# Side-chain swaps in a minibinder for a DUF7352 protein

The target is a DUF7352 domain-containing protein from a Candidatus Pacearchaeota archaeon, and the binder is an 81-residue miniprotein.

Target sequence: MTTIWKFPVNISDTLTIMMPKGARILTVDTQREQPCLWAVIDEDAPLVLREFVVRGTGHDLADIDDLAYVGTFQTQQGHLIWHLFERRIITLHDVDSGGSDDGDVKVGLTA

Starting binder: MIEELREEIVEILNRFPGYLAAVFFHNWPIQGNAEPDEEFERRGREVLESLPEEHHAAFREAVRVAKRLAEAIAAEREAAQ

The predicted pose of the binder on its target:
Amino acid sequence: MTTIWKFPVNISDTLTIMMPKGARILTVDTQREQPCLWAVIDEDAPLVLREFVVRGTGHDLADIDDLAYVGTFQTQQGHLIWHLFERRIITLHDVDSGGSDDGDVKVGLTA
Amino acid sequence: MIEELREEIVEILNRFPGYLAAVFFHNWPIQGNAEPDEEFERRGREVLESLPEEHHAAFREAVRVAKRLAEAIAAEREAAQ
């Protein structure tokens, strides 16, 4: 069954979230002071790990080329502003090899 | 150690068709930040009871590994201070 799941997001330099394979992230937002992301998932898909990073506004982002932007959320009534990214994966195939267009680099291995 | 524990949880959960167990564990703080409370323990028992008995050992093992992961993450954070 295809549906939407909510995943808690802890504010950390890196975090790993267990998600059904092929999950499509819709957005990240804060629900009652708890950061969460929502994704379209297939309940029958196997679980895989996906890697994310959280960065505050003004923090160093030297690794931006390895990251895909997900969204921005606020905590402490807007006093703290955070940006969620997913870490890209370099696959066994060259990232510039001209493979399938669905082959965007993603954080976490999706077997 | 931490990455290996995460992979172990995923492997265990993929051994059985347990959508309810997967939902429970995606709310579990794999990052190690949340402490168990009464509501969390109650939900875990409900999920266990909803699984066919043949999957109970695997579910309990996944819980044990998740607790070790939470401890490992907490230890890593303290060492980084």

The site is built from strands and nearby loops. At the start, the binder's first helix lies against target Thr16, Met18, Pro46, Leu47 and Leu49. Its second helix and flanking loops reach target Trp5, Phe7, Asn10, Glu43 and Leu47.

Each round changes the parent, meaning the best design so far, and is judged against it. All structures and outcomes here are computed by a prediction model, not measured in an assay.

## Round 1: Asn14 to Tyr

Binder Asn14, in the first helix, touches target Pro46 and Leu47 and hydrogen-bonds to the Leu47 backbone. Tyrosine here is predicted to weaken binding, and the model cannot place the variant reliably. A long, rigid ring probably cannot reproduce the short amide's bond.

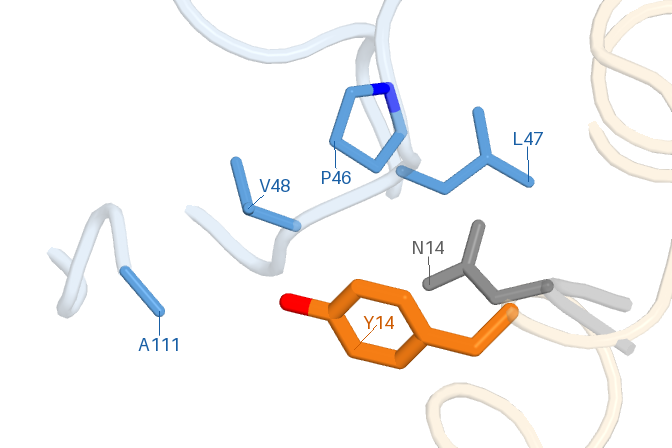
Asn14 to Tyr, overlaid on the parent's pose near target Pro46, Leu47 and Val48, with the old side chain gray, the new one orange and target residues blue. These views use one predicted model apiece and draw its polar contacts as dashes; a bond that most other predictions lack is treated as absent in the text.

## Round 2: Asn14 to Met

The same asparagine, with its bond to target Leu47, becomes a flexible, nonpolar methionine. The variant underperforms in silico, again with an uncertain pose. Since flexibility is no remedy, the missing amide looks like the common problem.

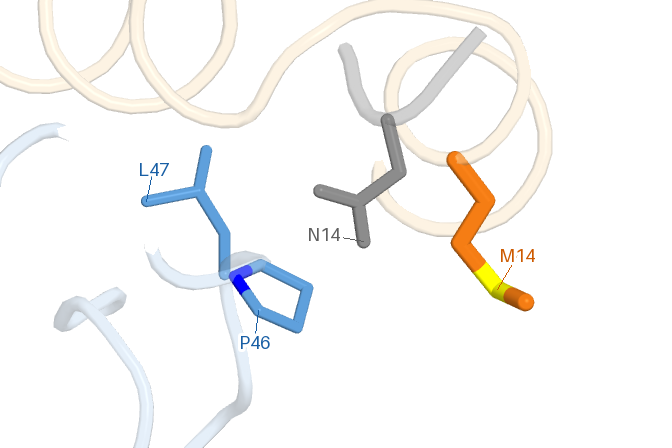
Asn14 to Met, overlaid on the parent's pose beside target Pro46 and Leu47.

## Round 3: Arg6 to Ile

Binder Arg6 rests against target Thr16 and Leu49 from the first helix. Isoleucine is inferior by the score and leaves the docking in doubt. A short, branched side chain may lack arginine's reach.

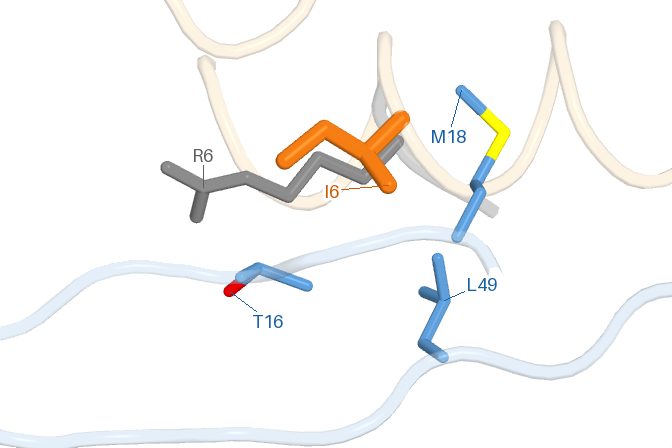
Arg6 to Ile, with target Thr16, Met18 and Leu49.

## Round 4: His26 to Trp

Binder His26, in the second helix, contacts target Trp5 and Phe7. The swap is predicted to strengthen binding greatly, and Trp26 enters the parent.

The binder shifts, and Trp26 lies against target Met18. Binder Leu20 now meets target Glu43, Val23 meets Phe7, and Phe24 meets Lys6. Binder Arg6 leaves target Leu49, and Tyr19 leaves Trp5 and Glu43. The benefit may owe more to this new seating than to the ring's own contact.

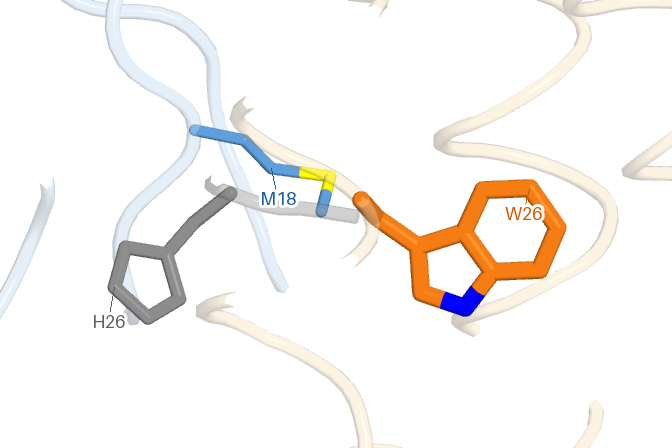
His26 to Trp near target Met18, with the old binder overlaid on the new pose.

## Round 5: Gln31 to His

Binder Gln31, late in the second helix, hydrogen-bonds to the backbone of target Pro8 and Asn10 and touches Leu15. Its own backbone also bonds to Asn10. Histidine is expected to hurt badly.

His31 contacts target Ile17 instead, and the bonds disappear. Binder Ile30 trades target Leu49 for Met18, while Phe24 loses Phe7. The ring probably cannot match glutamine's bonding geometry.

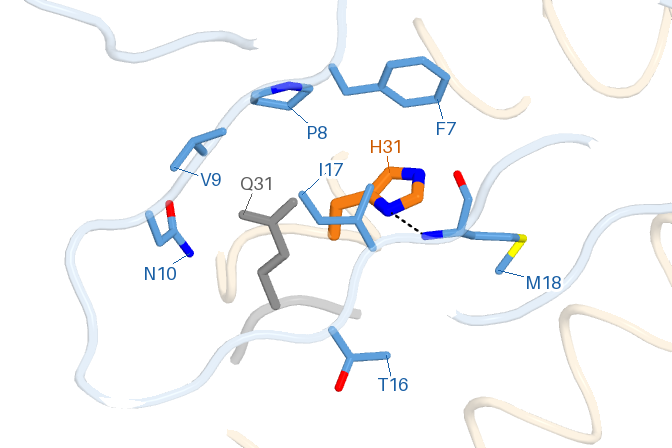
Gln31 to His, with target residues including Pro8, Asn10 and Ile17.

## Round 6: Leu13 to Gly and Leu20 to Lys

Binder Leu13 covers target Met18 and Leu47, while Leu20, early in the second helix, touches target Glu43. The pair underperforms in silico.

Gly13 only grazes Leu47, whereas Lys20 contacts target Trp5 and forms a salt bridge with Glu43. Binder Ile30 gains target Met18, Gln31 gains Ile17, and Val23 loses Phe7. Lost nonpolar cover and glycine's poor helix propensity may outweigh the salt bridge, but the swaps cannot be judged separately.

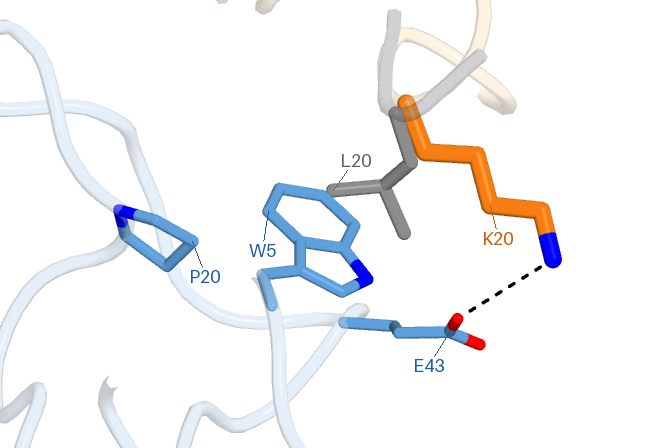
Leu20 to Lys, with target Trp5, Pro20 and Glu43.

## Round 7: Trp28 to Leu

Binder Trp28, in the second helix, only brushes target Gln34. Leucine is far inferior by the score, with no trustworthy pose. So faint a contact does not explain the drop; perhaps the tryptophan supports the binder's own fold.

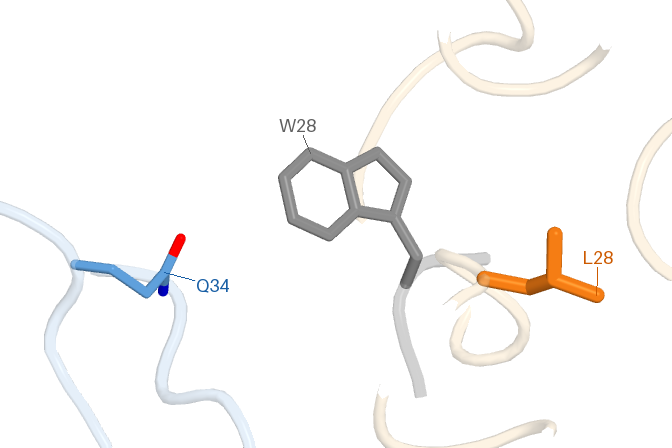
Trp28 to Leu, overlaid on the parent's pose near target Gln34.

## Round 8: Ile30 to Asn

From the second helix, binder Ile30 leans on target Thr16 and Leu49. Asparagine is predicted to weaken binding sharply, and the model finds no convincing placement. An amide would give up water here for largely nonpolar neighbors, a likely poor trade.

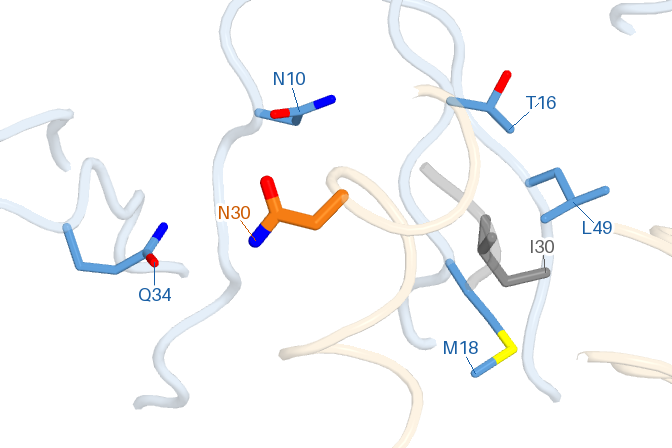
Ile30 to Asn, overlaid on the parent's pose near target Thr16, Met18 and Leu49.

## Round 9: Leu13 to Glu and Leu20 to Ile

These leucines again change together, Leu13 against target Met18 and Leu47, and Leu20 beside target Glu43. The variant underperforms badly in silico and its pose is unreliable. A charge against the nonpolar patch is a plausible cause, although Ile20 may contribute.

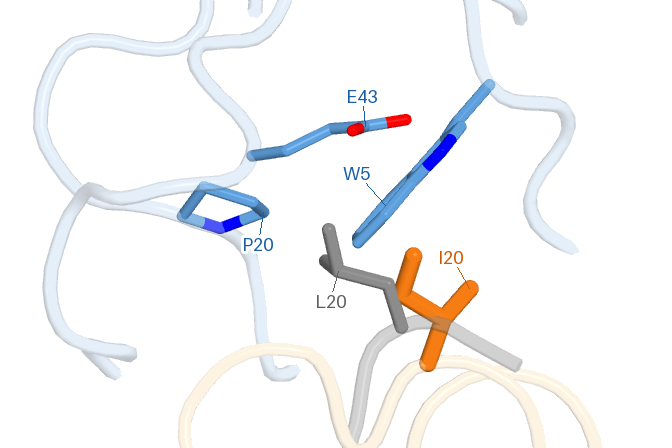
Leu20 to Ile, with target Trp5, Pro20 and Glu43.

## Round 10: Asn27 to Ile

Binder Asn27, in the second helix, touches target Pro8 and Met18 and hydrogen-bonds to the Met18 backbone. Isoleucine is expected to hurt a great deal, and the complex becomes uncertain. Though similar in size, it has no polar group, so it probably leaves the strand's backbone without a partner.

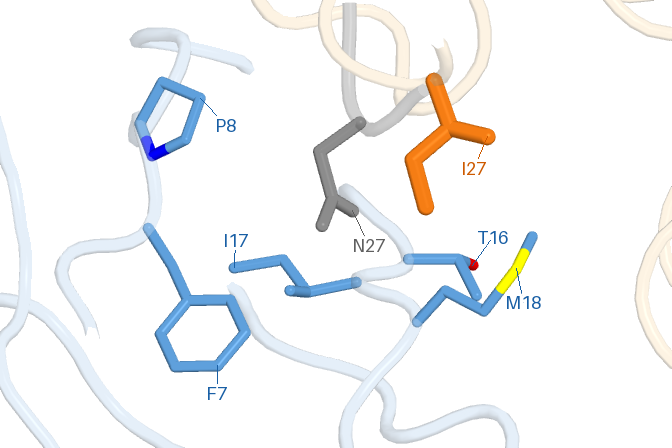
Asn27 to Ile, with target residues including Pro8, Ile17 and Met18.

## Round 11: Glu3 to Lys and Asn14 to Leu

Binder Glu3 sits near the like-charged target Glu51, and Asn14 bonds to the backbone of target Leu47. Together the swaps are far inferior by the score and yield no dependable pose. Lysine should ease the repulsion, so the first two rounds make the lost asparagine the likelier cause, though neither swap is isolated.

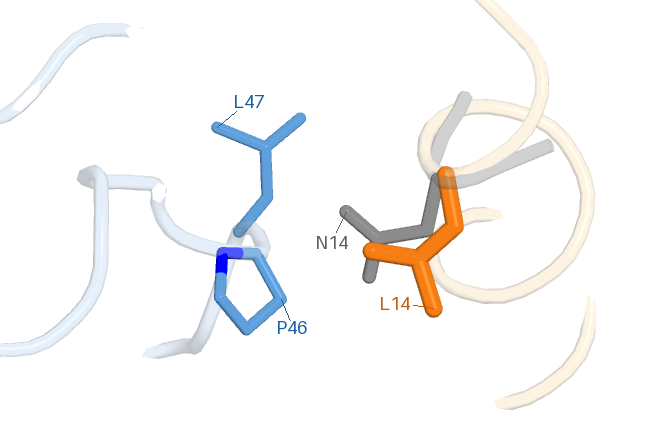
Asn14 to Leu, overlaid on the parent's pose beside target Pro46 and Leu47.

## Round 12: Glu7 to Lys

Binder Glu7, in the first helix, touches target Leu49. Reversing its charge leaves predicted binding about the same, and the parent stays. Lys7 barely reaches Leu49, suggesting that neither this contact nor the sign of the charge matters much.

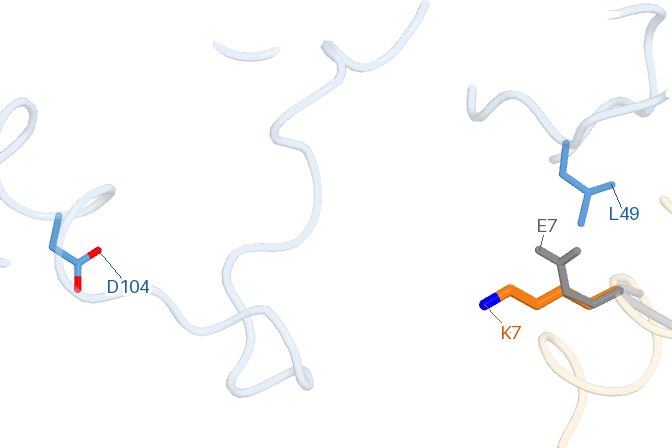
Glu7 to Lys, with target Leu49 and Asp104.

## Round 13: Glu7 to Pro

The same glutamate beside target Leu49 now becomes proline. This is predicted to weaken binding severely, and the model loses confidence in the pose. Since lysine is tolerated, the likely trouble is the backbone: proline lacks the amide hydrogen a helix needs.

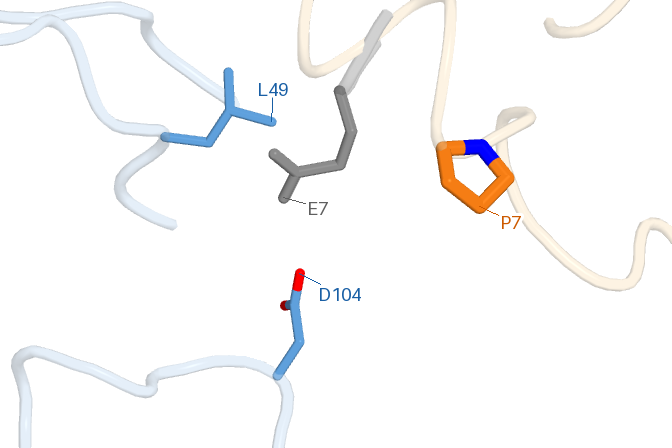
Glu7 to Pro, overlaid on the parent's pose near target Leu49 and Asp104.

## Round 14: Glu3 to Arg and Phe24 to Gln

Binder Glu3 still lies near target Glu51, while Phe24, in the second helix, contacts target Lys6, Phe7 and Pro8. The pair outperforms the parent in silico, and both swaps carry forward.

Arg3 makes no consistent target contact, Gln24 just reaches Lys6, and binder Asn27 loses target Pro8. The contacts do not explain the gain. Relieved repulsion or a polar group near the strand could help, but neither swap can claim the credit alone.

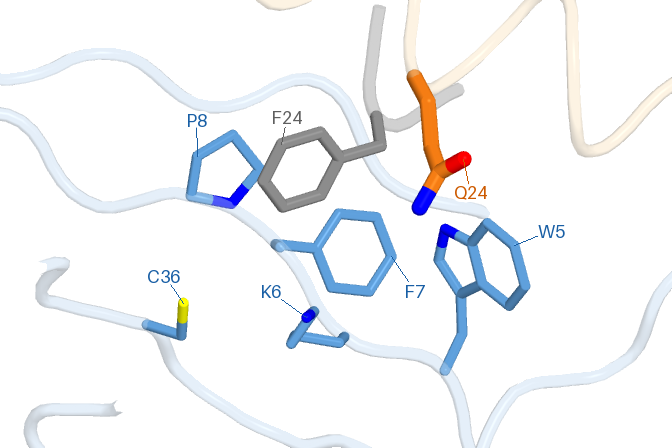
Phe24 to Gln, with target residues including Lys6, Phe7 and Pro8.

## Round 15: Gln24 to Ile and Asn33 to Asp

Binder Gln24 lightly touches target Lys6, and Asn33, in the loop after the second helix, hydrogen-bonds to target Asn10. This combination is expected to hurt.

Ile24 has no lasting target contact, and Asp33 only skims target Pro8 and Asn10, without the bond. Aspartate lacks asparagine's hydrogen donor, which could matter, as could the loss of glutamine.

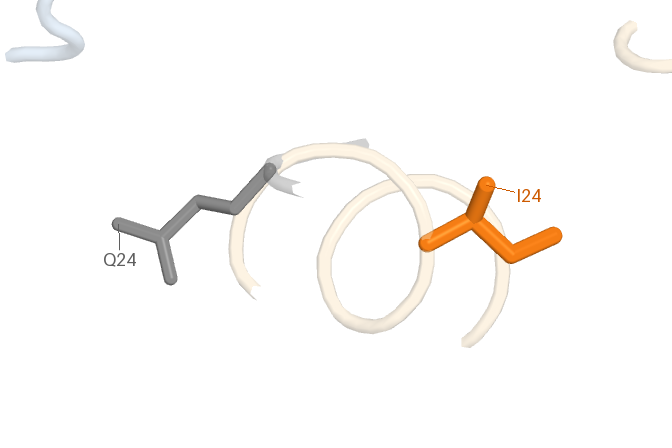
Gln24 to Ile, with the old binder overlaid on the new pose and no target residue close enough to draw.

## Round 16: Trp26 to Met

Binder Trp26 lies against target Met18. Methionine is superior by the score and joins the parent.

Met26 hardly touches Met18, while binder Asn33 gains contact with target Asn10. A large ring is evidently unnecessary. Both replacements are more hydrophobic than the original histidine, and the slimmer one may let its neighbors settle better.

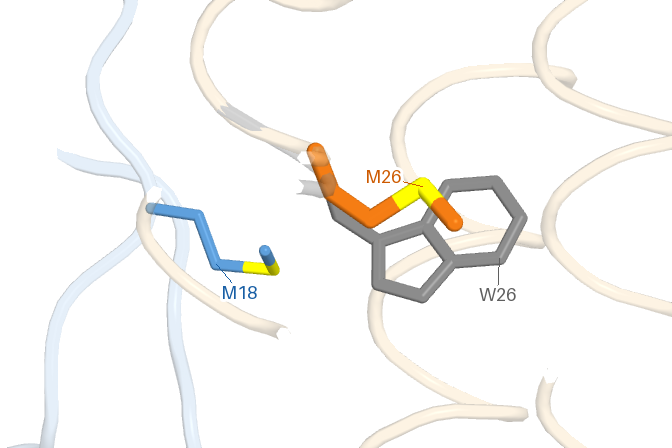
Trp26 to Met, beside target Met18.

## Round 17: Val10 to Leu

Binder Val10, in the first helix, nestles against target Met18, Leu47 and Leu49. Leucine performs about equally in silico, so valine stays. Leu10 keeps those contacts and adds target Val48, suggesting that the patch has spare room but is already adequately covered.

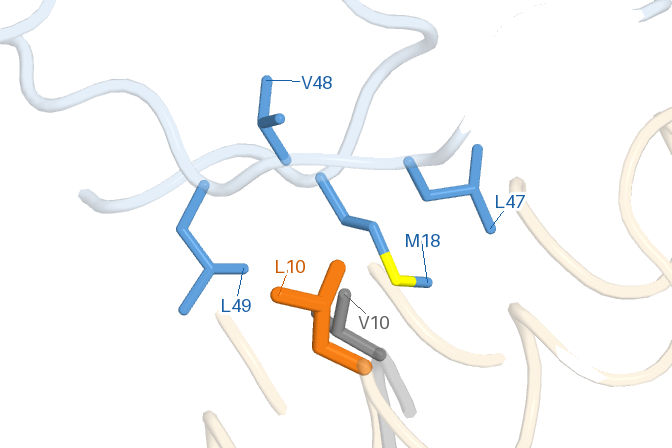
Val10 to Leu, with target Met18, Leu47, Val48 and Leu49.

## The final design

The best design comes from round 16 and differs from the start by Glu3 to Arg, Phe24 to Gln and His26 to Met. It far outperforms the start in silico, with a confidently modelled interface.

Final binder: MIRELREEIVEILNRFPGYLAAVQFMNWPIQGNAEPDEEFERRGREVLESLPEEHHAAFREAVRVAKRLAEAIAAEREAAQ

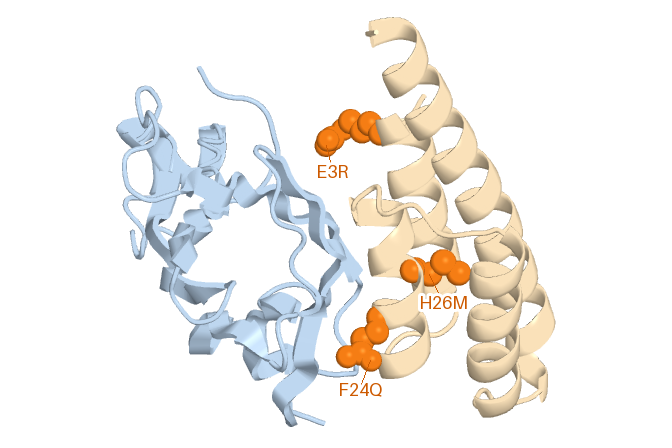
The final complex, with the target pale blue, the binder pale orange and side chains that differ from the start as orange spheres.

## What this target wants

The predictions favor nonpolar cover over target Met18, Leu47 and Leu49, supplied by binder Val10, Leu13 and Ile30. Binder Leu20 and Val23 cover target Trp5, and the long Arg6 reaches Thr16. Position 26 does best with methionine among the residues tried, and position 10 accepts valine or leucine.

Around that patch, the predictions favor amides that bond to the target's backbone: binder Asn14 to Leu47, Asn27 to Met18, and Gln31 to Pro8 and Asn10. In the final model, binder Gln24 also bonds to the target's Lys6 backbone, Asn33 to Asn10, and Gly18 through its own backbone to that of Glu43. The support for Gln24, Asn33, Leu13 and Arg3 comes from paired swaps and is less certain.

The models argue against replacing those amides with nonpolar or aromatic groups, putting polar residues on the nonpolar patch, introducing proline into the first helix, or shrinking binder Trp28 to leucine just because it makes little contact with the target.